# Substitutions in a minibinder against a clostridial NUDIX protein

The surface covered by the binder consisted mainly of β-strands and adjoining loops on a NUDIX domain-containing protein from Clostridium. It combined hydrophobic side chains with a glycine-rich loop and several charged residues. The binder was a 68-residue protein with three helices.

Target sequence: MAKRRSKEVRVLSKLRARAIIPYEECILLIHRIREEQGAKLDYYVFPGGGVEDGENEEQCVIREVYEELGIDIKVCREIYRLRNNGEVEIFFLAEYIGGEIGTGNGAEFLCKDNGVYIPTIVPINKLKDIPLIDVVRDTLVSDLYRYKRFDCIKKREL

Starting binder sequence: MTLVERLAEAFRQFFNRNITPAARGTQLDFAERYLRRLERAANSDDPRLRAQAERAIEKMIEEFERRQ

Co-folded model of the target and the binder:
């Protein structure tokens, strides 16, 4: 089991890392509004992106959050791992520790895919009302109901 | 009215309509900071970034104005 994780995970195509960042009674998200082949897409994502050569998953999510939101985070631990269509997404619980939210400077993220990345907070009790990756959203809401606190959520594979 | 001014108006109308009470002040602050980033990109020395920013601003204005 441990011997397969290194090379075969990388061959499974893309590895992505995302941050779940509590902010008061809310979660920090990115609101995406863009067009793809004439269709309007309006949805939310957890901050993050694809792991690049020369970095690990924690370094990736720290870099992506800084680029997208302009903030520093402390990565606490992985709480979810999603496998879908040959891609692996890792969701880290993370703590906002510095910077001003909304001051990201990643120029390549501006106007990417003919769209925008709007920094947004969403109250935890309103997460089910937004288009956010439903398996992770619903698991998080259920886990917060069950365990009451982010730091008590048990790691899950989705 | 400039493209940036139109987008700022569209953002204000969208967030006033869609922002929850718990998040209202904070969300407006984040949106203003994000708008300043778009404005800087639209005024960049890089013509490719300028064109990308202008196209994104125009599409967002169309979308938000359509929703009114």
């Amino acid at each position: 089991m441990a011997k397969r994780r290194s090379k075969e995970v990388r061959v499974l195509s893309k590895l992505r890392a995302r941050a779940i960042i509590p902010y008061e009674e809310c979660i920090l998200l990115i609101h995406r509004i863009r067009e793809e082949q004439g269709a309007k897409l309006d949805y939310y994502v957890f901050p993050g992106g694809g792991v690049e050569d020369g970095e690990n998953e924690e370094q990736c999510v720290i870099r992506e959050v800084y680029e997208e939101l302009g903030i520093d985070i402390k990565v606490c631990r992985e709480i979810y791992r999603l496998r879908n269509n040959g891609e692996v997404e890792i969701f880290f619980l993370a703590e906002y520790i510095g910077g001003e939210i909304g001051t990201g400077n990643g120029a390549e993220f501006l106007c990417k895919d003919n769209g925008v990345y709007i920094p947004t907070i969403v109250p935890i009790n309103k997460l089910k009302d937004i288009p956010l990756i439903d398996v992770v959203r619903d698991t998080l809401v259920s886990d917060l109901y069950r365990y009451k606190r982010f730091d008590c959520i048990k790691k899950r594979e989705l | 009215m400039t493209l940036v001014e139109r987008l700022a108006e569209a953002f204000r109308q969208f967030f006033n309509r869609n922002i929850t009470p718990a998040a209202r002040g904070t969300q407006l602050d984040f949106a203003e900071r994000y708008l300043r980033r778009l404005e800087r990109a639209a005024n960049s020395d890089d013509p490719r970034l300028r064109a990308q920013a202008e196209r994104a601003i125009e599409k967002m204005i169309e979308e938000f104005e359509r929703r009114q």

All structures and binding outcomes described here were predicted computationally, and none was measured. Each variant was built on and compared with the current lead, initially the starting design. Residues belong to the binder unless assigned to the target.

## L38M and R67H

Leu38 in helix 2 lay against target Leu110, and Arg67 in helix 3 formed a salt bridge with target Asp42. Predicted affinity decreased when they became methionine and histidine. The variant could not be placed reliably on the target, so contacts offered no explanation, and neither substitution could be blamed individually.

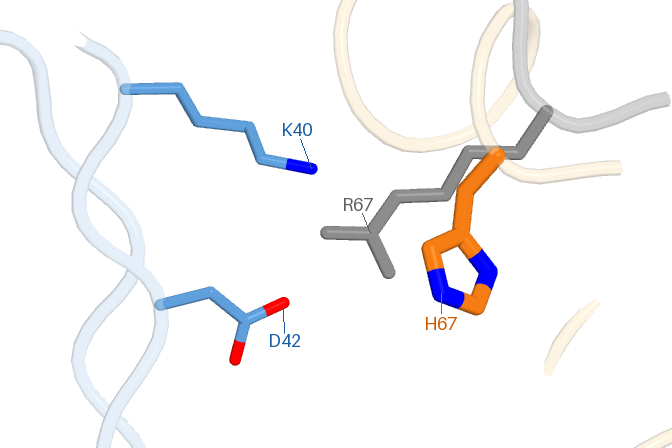
R67H, overlaid on the earlier pose near target Lys40 and Asp42, with the old side chain gray, the new one orange and target residues blue. Here and below, any dashes link polar atoms that lie close in one sampled model; a bond that most other predictions lack is treated as absent in the text.

## K59L

Leucine replaced Lys59 in helix 3, which had paired with target Glu35. The substitution was predicted to be helpful, and the variant became the current lead. Leu59 packed against target Ile33, Arg34, Glu35 and Lys40, while Met60 gained contact with target Ile118. A nonpolar side chain probably suited the isoleucine and the hydrocarbon stems of its charged neighbors.

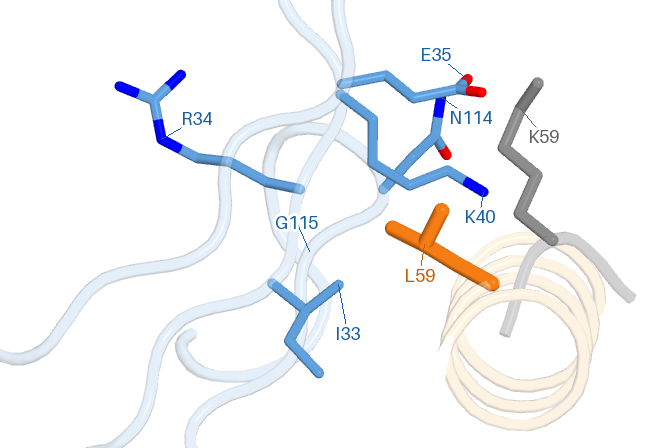
K59L beside target Ile33, Arg34, Glu35 and Lys40.

## Y34F

Tyr34 in helix 2 touched target Leu110 and Val116 through Pro119, and hydrogen-bonded to the backbone of target Tyr117. Removing its hydroxyl left predicted affinity about the same, and the lead was retained. Phenylalanine lost the interactions with target Tyr117 but kept the other packing, suggesting that the hydrogen bond contributed little.

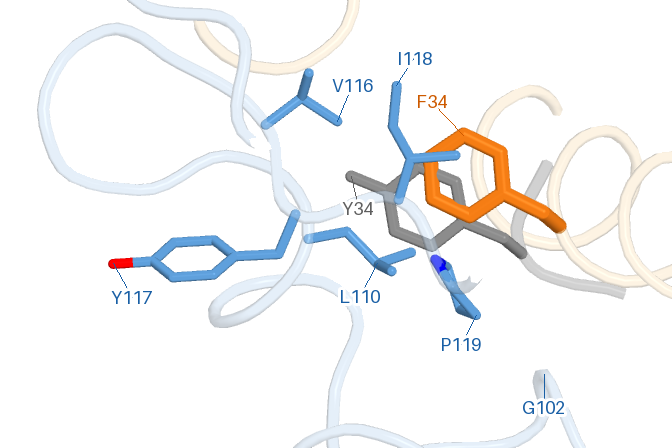
Y34F with target Leu110, Val116, Tyr117, Ile118 and Pro119.

## R33P

Arg33 in helix 2 rested on target Glu100 and Gly102 and hydrogen-bonded to the backbone of target Ile101. Proline here was predicted to diminish binding and was not kept. It touched target Gly102 and Thr103 without making that bond. Because proline lacks a backbone amide hydrogen, it may have disturbed the helix.

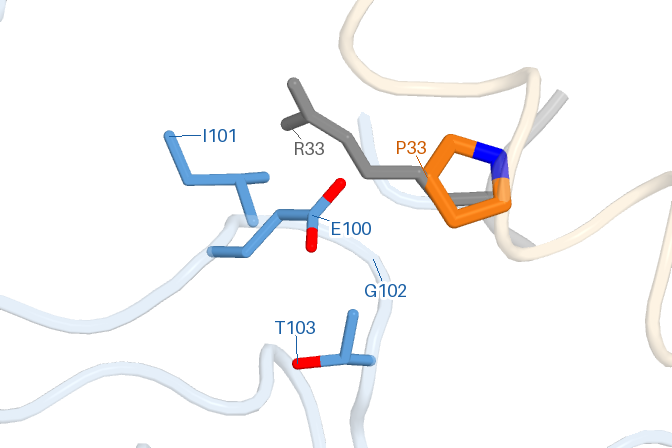
R33P beside target Glu100, Ile101, Gly102 and Thr103.

## Y34L

Leucine replaced Tyr34, whose ring lay against target Leu110 and Val116 through Pro119. The change was predicted to be harmless but brought no gain, so tyrosine stayed. Leu34 contacted only target Leu110 and Ile118, implying that modest hydrophobic coverage sufficed without an aromatic ring.

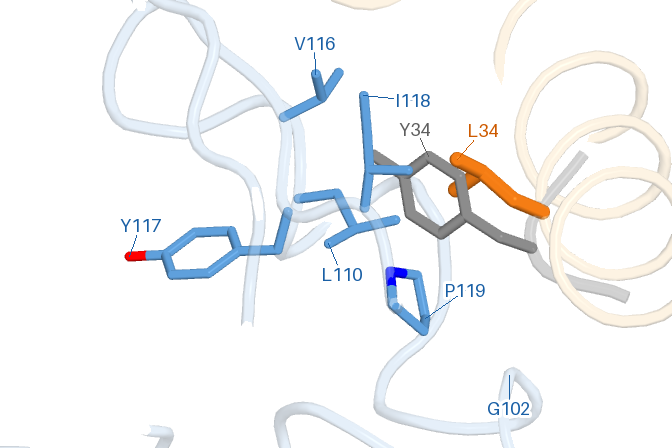
Y34L with target Leu110, Val116, Tyr117, Ile118 and Pro119.

## M60W

Met60 in helix 3, which touched target Val116 and Ile118, was enlarged to tryptophan. By the model, the variant was about as likely to bind as the current lead, and it was not adopted. Trp60 met the same partners, so the site apparently accommodated extra bulk without rewarding it.

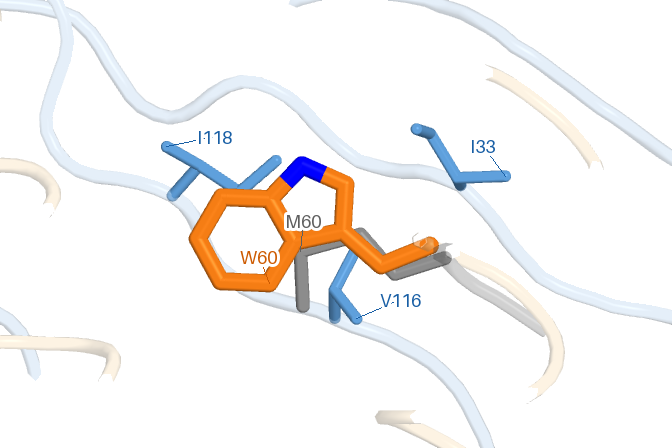
M60W near target Ile33, Val116 and Ile118.

## A23H

Ala23 in helix 2 only grazed target Ile121. With histidine in its place, predicted affinity increased, and the variant became the current lead. His23 packed against target Cys26 and Ile121, probably filling space that a methyl group could not reach. Elsewhere, Arg37 lost a hydrogen bond to the backbone of target Gly104.

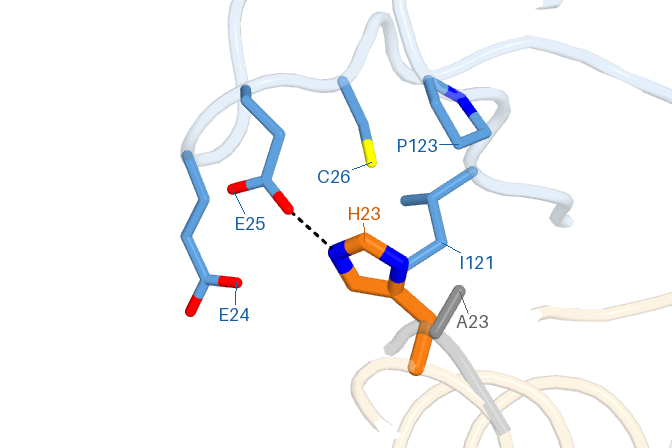
A23H among target Glu24, Cys26, Ile121 and Pro123.

## R33G and R37Q

Both helix 2 arginines touched target Thr103. Arg33 also hydrogen-bonded to the target backbone at Ile101, and Arg37 did so at target Glu67, Glu68 and Thr103. Changing them to glycine and glutamine was predicted to be very harmful, and the pair was discarded.

Gly33 scarcely reached target Gly102, while Gln37 traded the arginine's hydrogen bonds for one to the backbone of that same residue. Glycine's flexibility and glutamine's shorter, uncharged side chain may both have contributed.

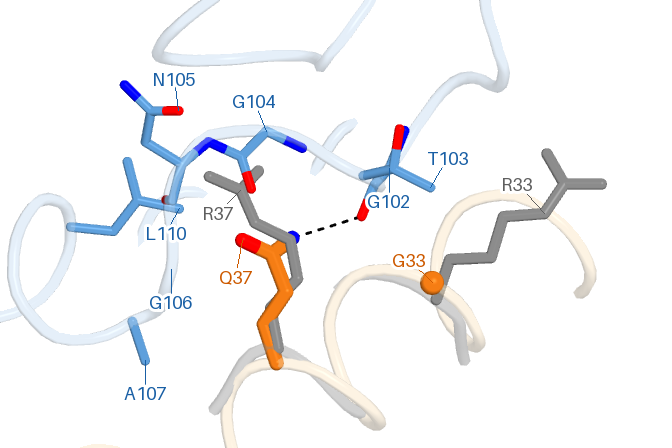
R33G and R37Q beside target Gly102 through Ala107 and Leu110.

## R37K

Lysine alone replaced Arg37, the hydrogen-bond donor to the backbone of target Glu67, Glu68 and Thr103. The model rated this variant less likely to bind, and arginine was retained. Lys37 touched target Thr103 and Gly104 but bonded only to the latter's backbone. Positive charge thus seemed insufficient, perhaps because arginine's branched guanidinium group bridges separate carbonyls more readily.

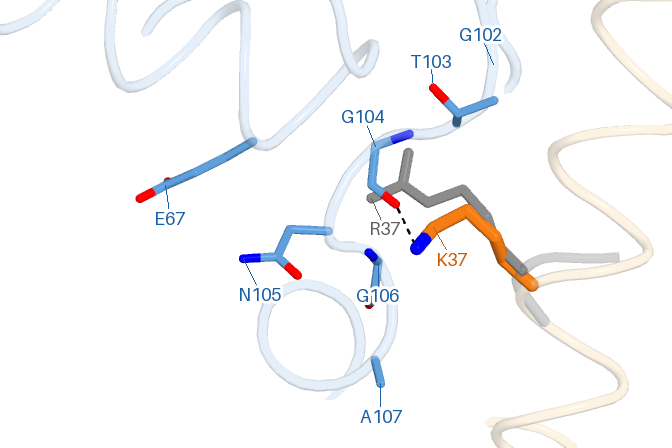
R37K near target Glu67, Thr103 and Gly104.

## T26I and F30I

In helix 2, Thr26 and Phe30 both contacted target Tyr23 and Ile121, and Phe30 also reached target Ile101. Isoleucine at both positions was predicted to boost binding, and the pair was carried forward.

Ile26 added contact with target Glu24, Ile30 sat on target Ile101 and Pro119, and His23 gained a hydrogen bond to the backbone of target Glu24. Tyr34 and Arg37 lost some interactions. Branched aliphatic side chains may have fitted this largely hydrophobic patch better, although their individual effects were not separated.

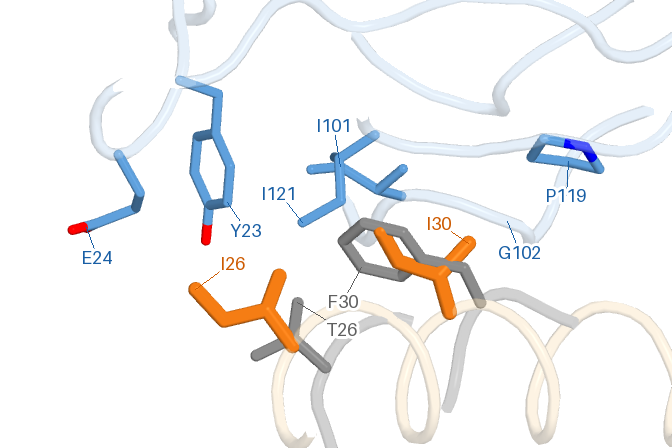
T26I and F30I with target Tyr23, Glu24, Ile101, Pro119 and Ile121.

## Q27E and R66K

Gln27 in helix 2 hydrogen-bonded to target Thr120 and the backbone of target Ile121, whereas Arg66 in helix 3 had no consistent target partner. Substituting glutamate and lysine decreased predicted affinity, leaving the lead unchanged.

Glu27 made only marginal contact with those residues, and Lys66 lay near target Lys40. A carboxylate is costly to bury and cannot donate hydrogen bonds to carbonyls, and neighboring lysines repel, so either change could have been responsible.

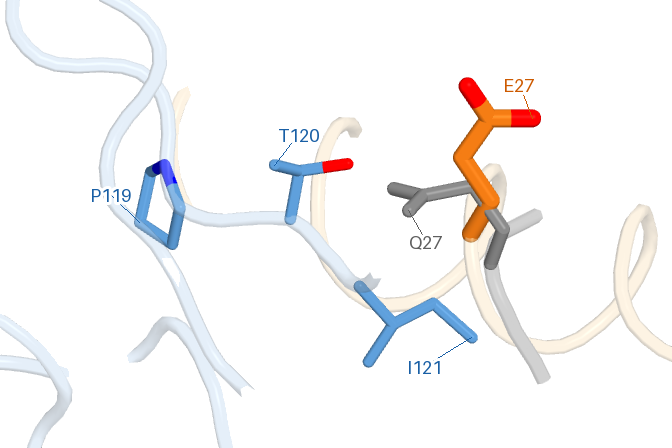
Q27E beside target Pro119, Thr120 and Ile121.

## I19L and R33A

Ile19, in the loop before helix 2, made no lasting target contact. Arg33 lay along target Glu100, Gly102 and Thr103 and bonded to the backbone of target Ile101. With leucine and alanine at these positions, predicted affinity increased, giving a new current lead.

Leu19 reached target Pro123, Ala33 stayed against target Glu100 and Gly102, and Arg36 formed a salt bridge with target Glu100. Neither substitution could be credited alone, but the Arg33 hydrogen bond appeared dispensable. Alanine favors helices, unlike the proline and glycine tried earlier, so backbone stability may have mattered more at this position.

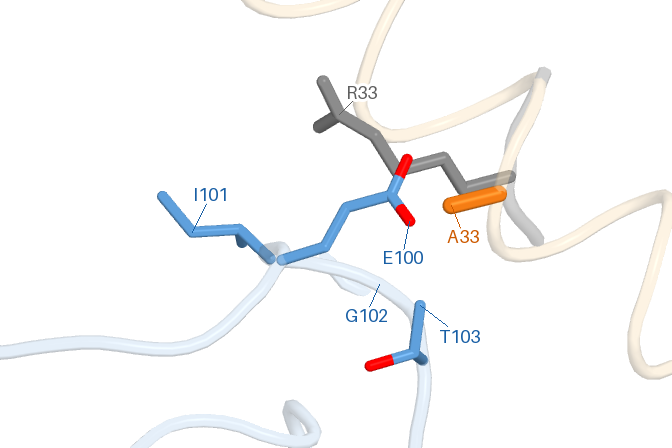
R33A beside target Glu100, Ile101, Gly102 and Thr103.

## R67Q

Glutamine replaced Arg67, the salt-bridge partner of target Asp42. Predicted affinity was essentially unchanged, and the lead stood. Gln67 hydrogen-bonded to the same aspartate, which Glu63 now also touched, while Phe64 reached target His31. A positive charge at position 67 appeared unnecessary.

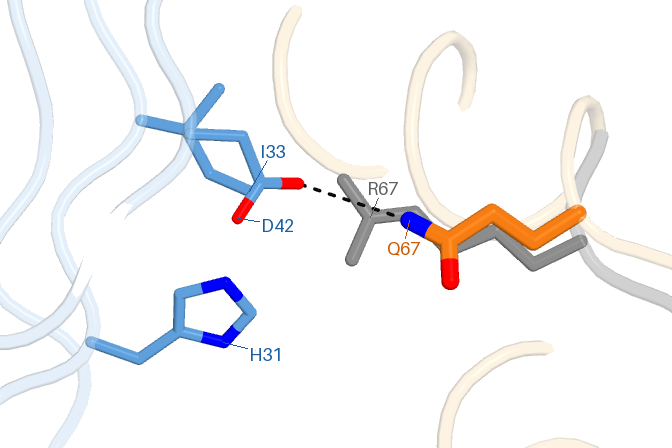
R67Q near target His31, Ile33 and Asp42.

## Q27G

Gln27 packed against target Thr120 and Ile121 and bonded to the target backbone at Pro119 and Ile121. Removing its side chain was predicted to be harmless, though glycine was not adopted. Gly27 merely brushed target Ile121, while Phe11 in helix 1 gained contact with target Ile118. The glutamine's bonds apparently offered little net benefit, so their loss alone was unlikely to explain the earlier Q27E and R66K result.

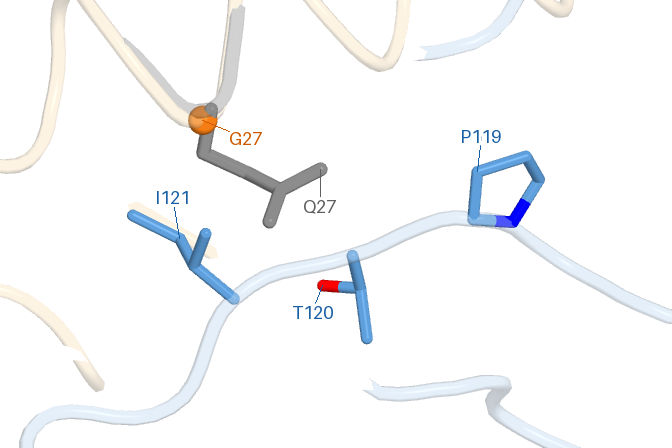
Q27G beside target Pro119, Thr120 and Ile121.

## R67M

Arg67, still paired with target Asp42, was changed to nonpolar methionine. The model found binding about equally likely, and arginine stayed. Met67 hardly touched the aspartate, suggesting that even a hydrogen bond was optional here. Loss of the salt bridge therefore seemed a poor explanation for the L38M and R67H result.

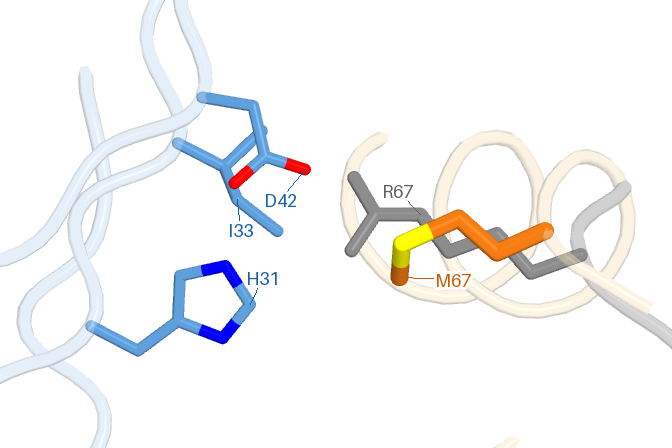
R67M near target His31, Ile33 and Asp42.

## Q27L and L59A

Leucine replaced Gln27, which bonded to the backbone of target Pro119 and Ile121, and alanine replaced Leu59, which lay against target Ile33 and Lys40. Predicted affinity decreased sharply, and the variant was dropped.

Leu27 still packed against target Thr120 and Ile121, but Ala59 had no stable target contact. Given the results for Q27G and K59L, lost packing at position 59 was the likelier cause, although this variant did not isolate it.

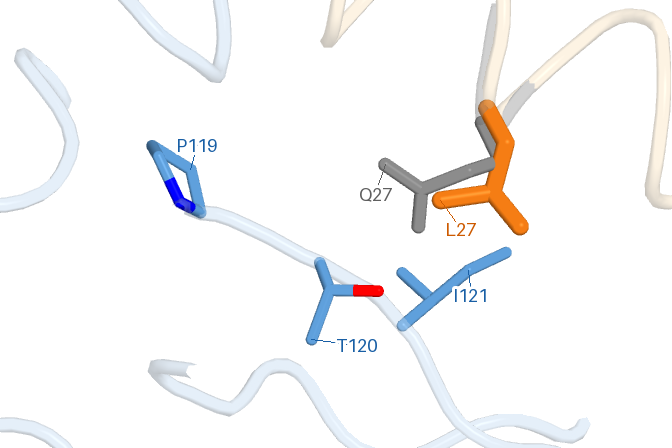
Q27L beside target Pro119, Thr120 and Ile121.

## I19L, A23H, T26I, F30I, R33A and K59L combined

The best design overall carried these six substitutions. By the model, it was far more likely to bind than the starting design, and its interface was predicted with confidence.

Final binder sequence: MTLVERLAEAFRQFFNRNLTPAHRGIQLDIAEAYLRRLERAANSDDPRLRAQAERAIELMIEEFERRQ

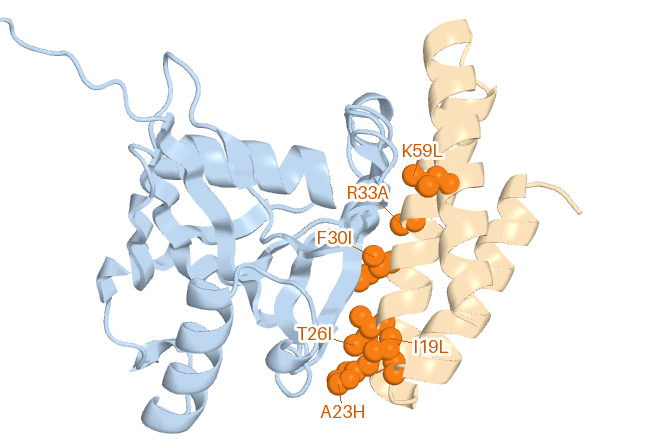
The final complex, with the target pale blue, the binder pale orange and side chains differing from the start shown as orange spheres.

The predictions favored nonpolar packing from both helix 2 and helix 3. The clearest cases were Leu59, against target Ile33 and Lys40, and a larger side chain at position 23, where histidine reached target Cys26. Isoleucines at 26 and 30 were favored together over the patch formed by target Tyr23, Ile101, Pro119 and Ile121, and Leu19 was favored together with the helix-forming Ala33. Among polar contacts, Arg37 had the best support, since lysine did not reproduce its bonds to the target backbone.

Other positions were permissive in the model: 34 and 60 accepted other sizable hydrophobic residues, 67 accepted glutamine or methionine, and 27 accepted glycine. The predictions argued against proline at 33 and lysine at 37. On the weaker evidence of paired substitutions, they also disfavored alanine at 59 with leucine at 27, glycine at 33 with glutamine at 37, glutamate at 27 with lysine at 66, and methionine at 38 with histidine at 67.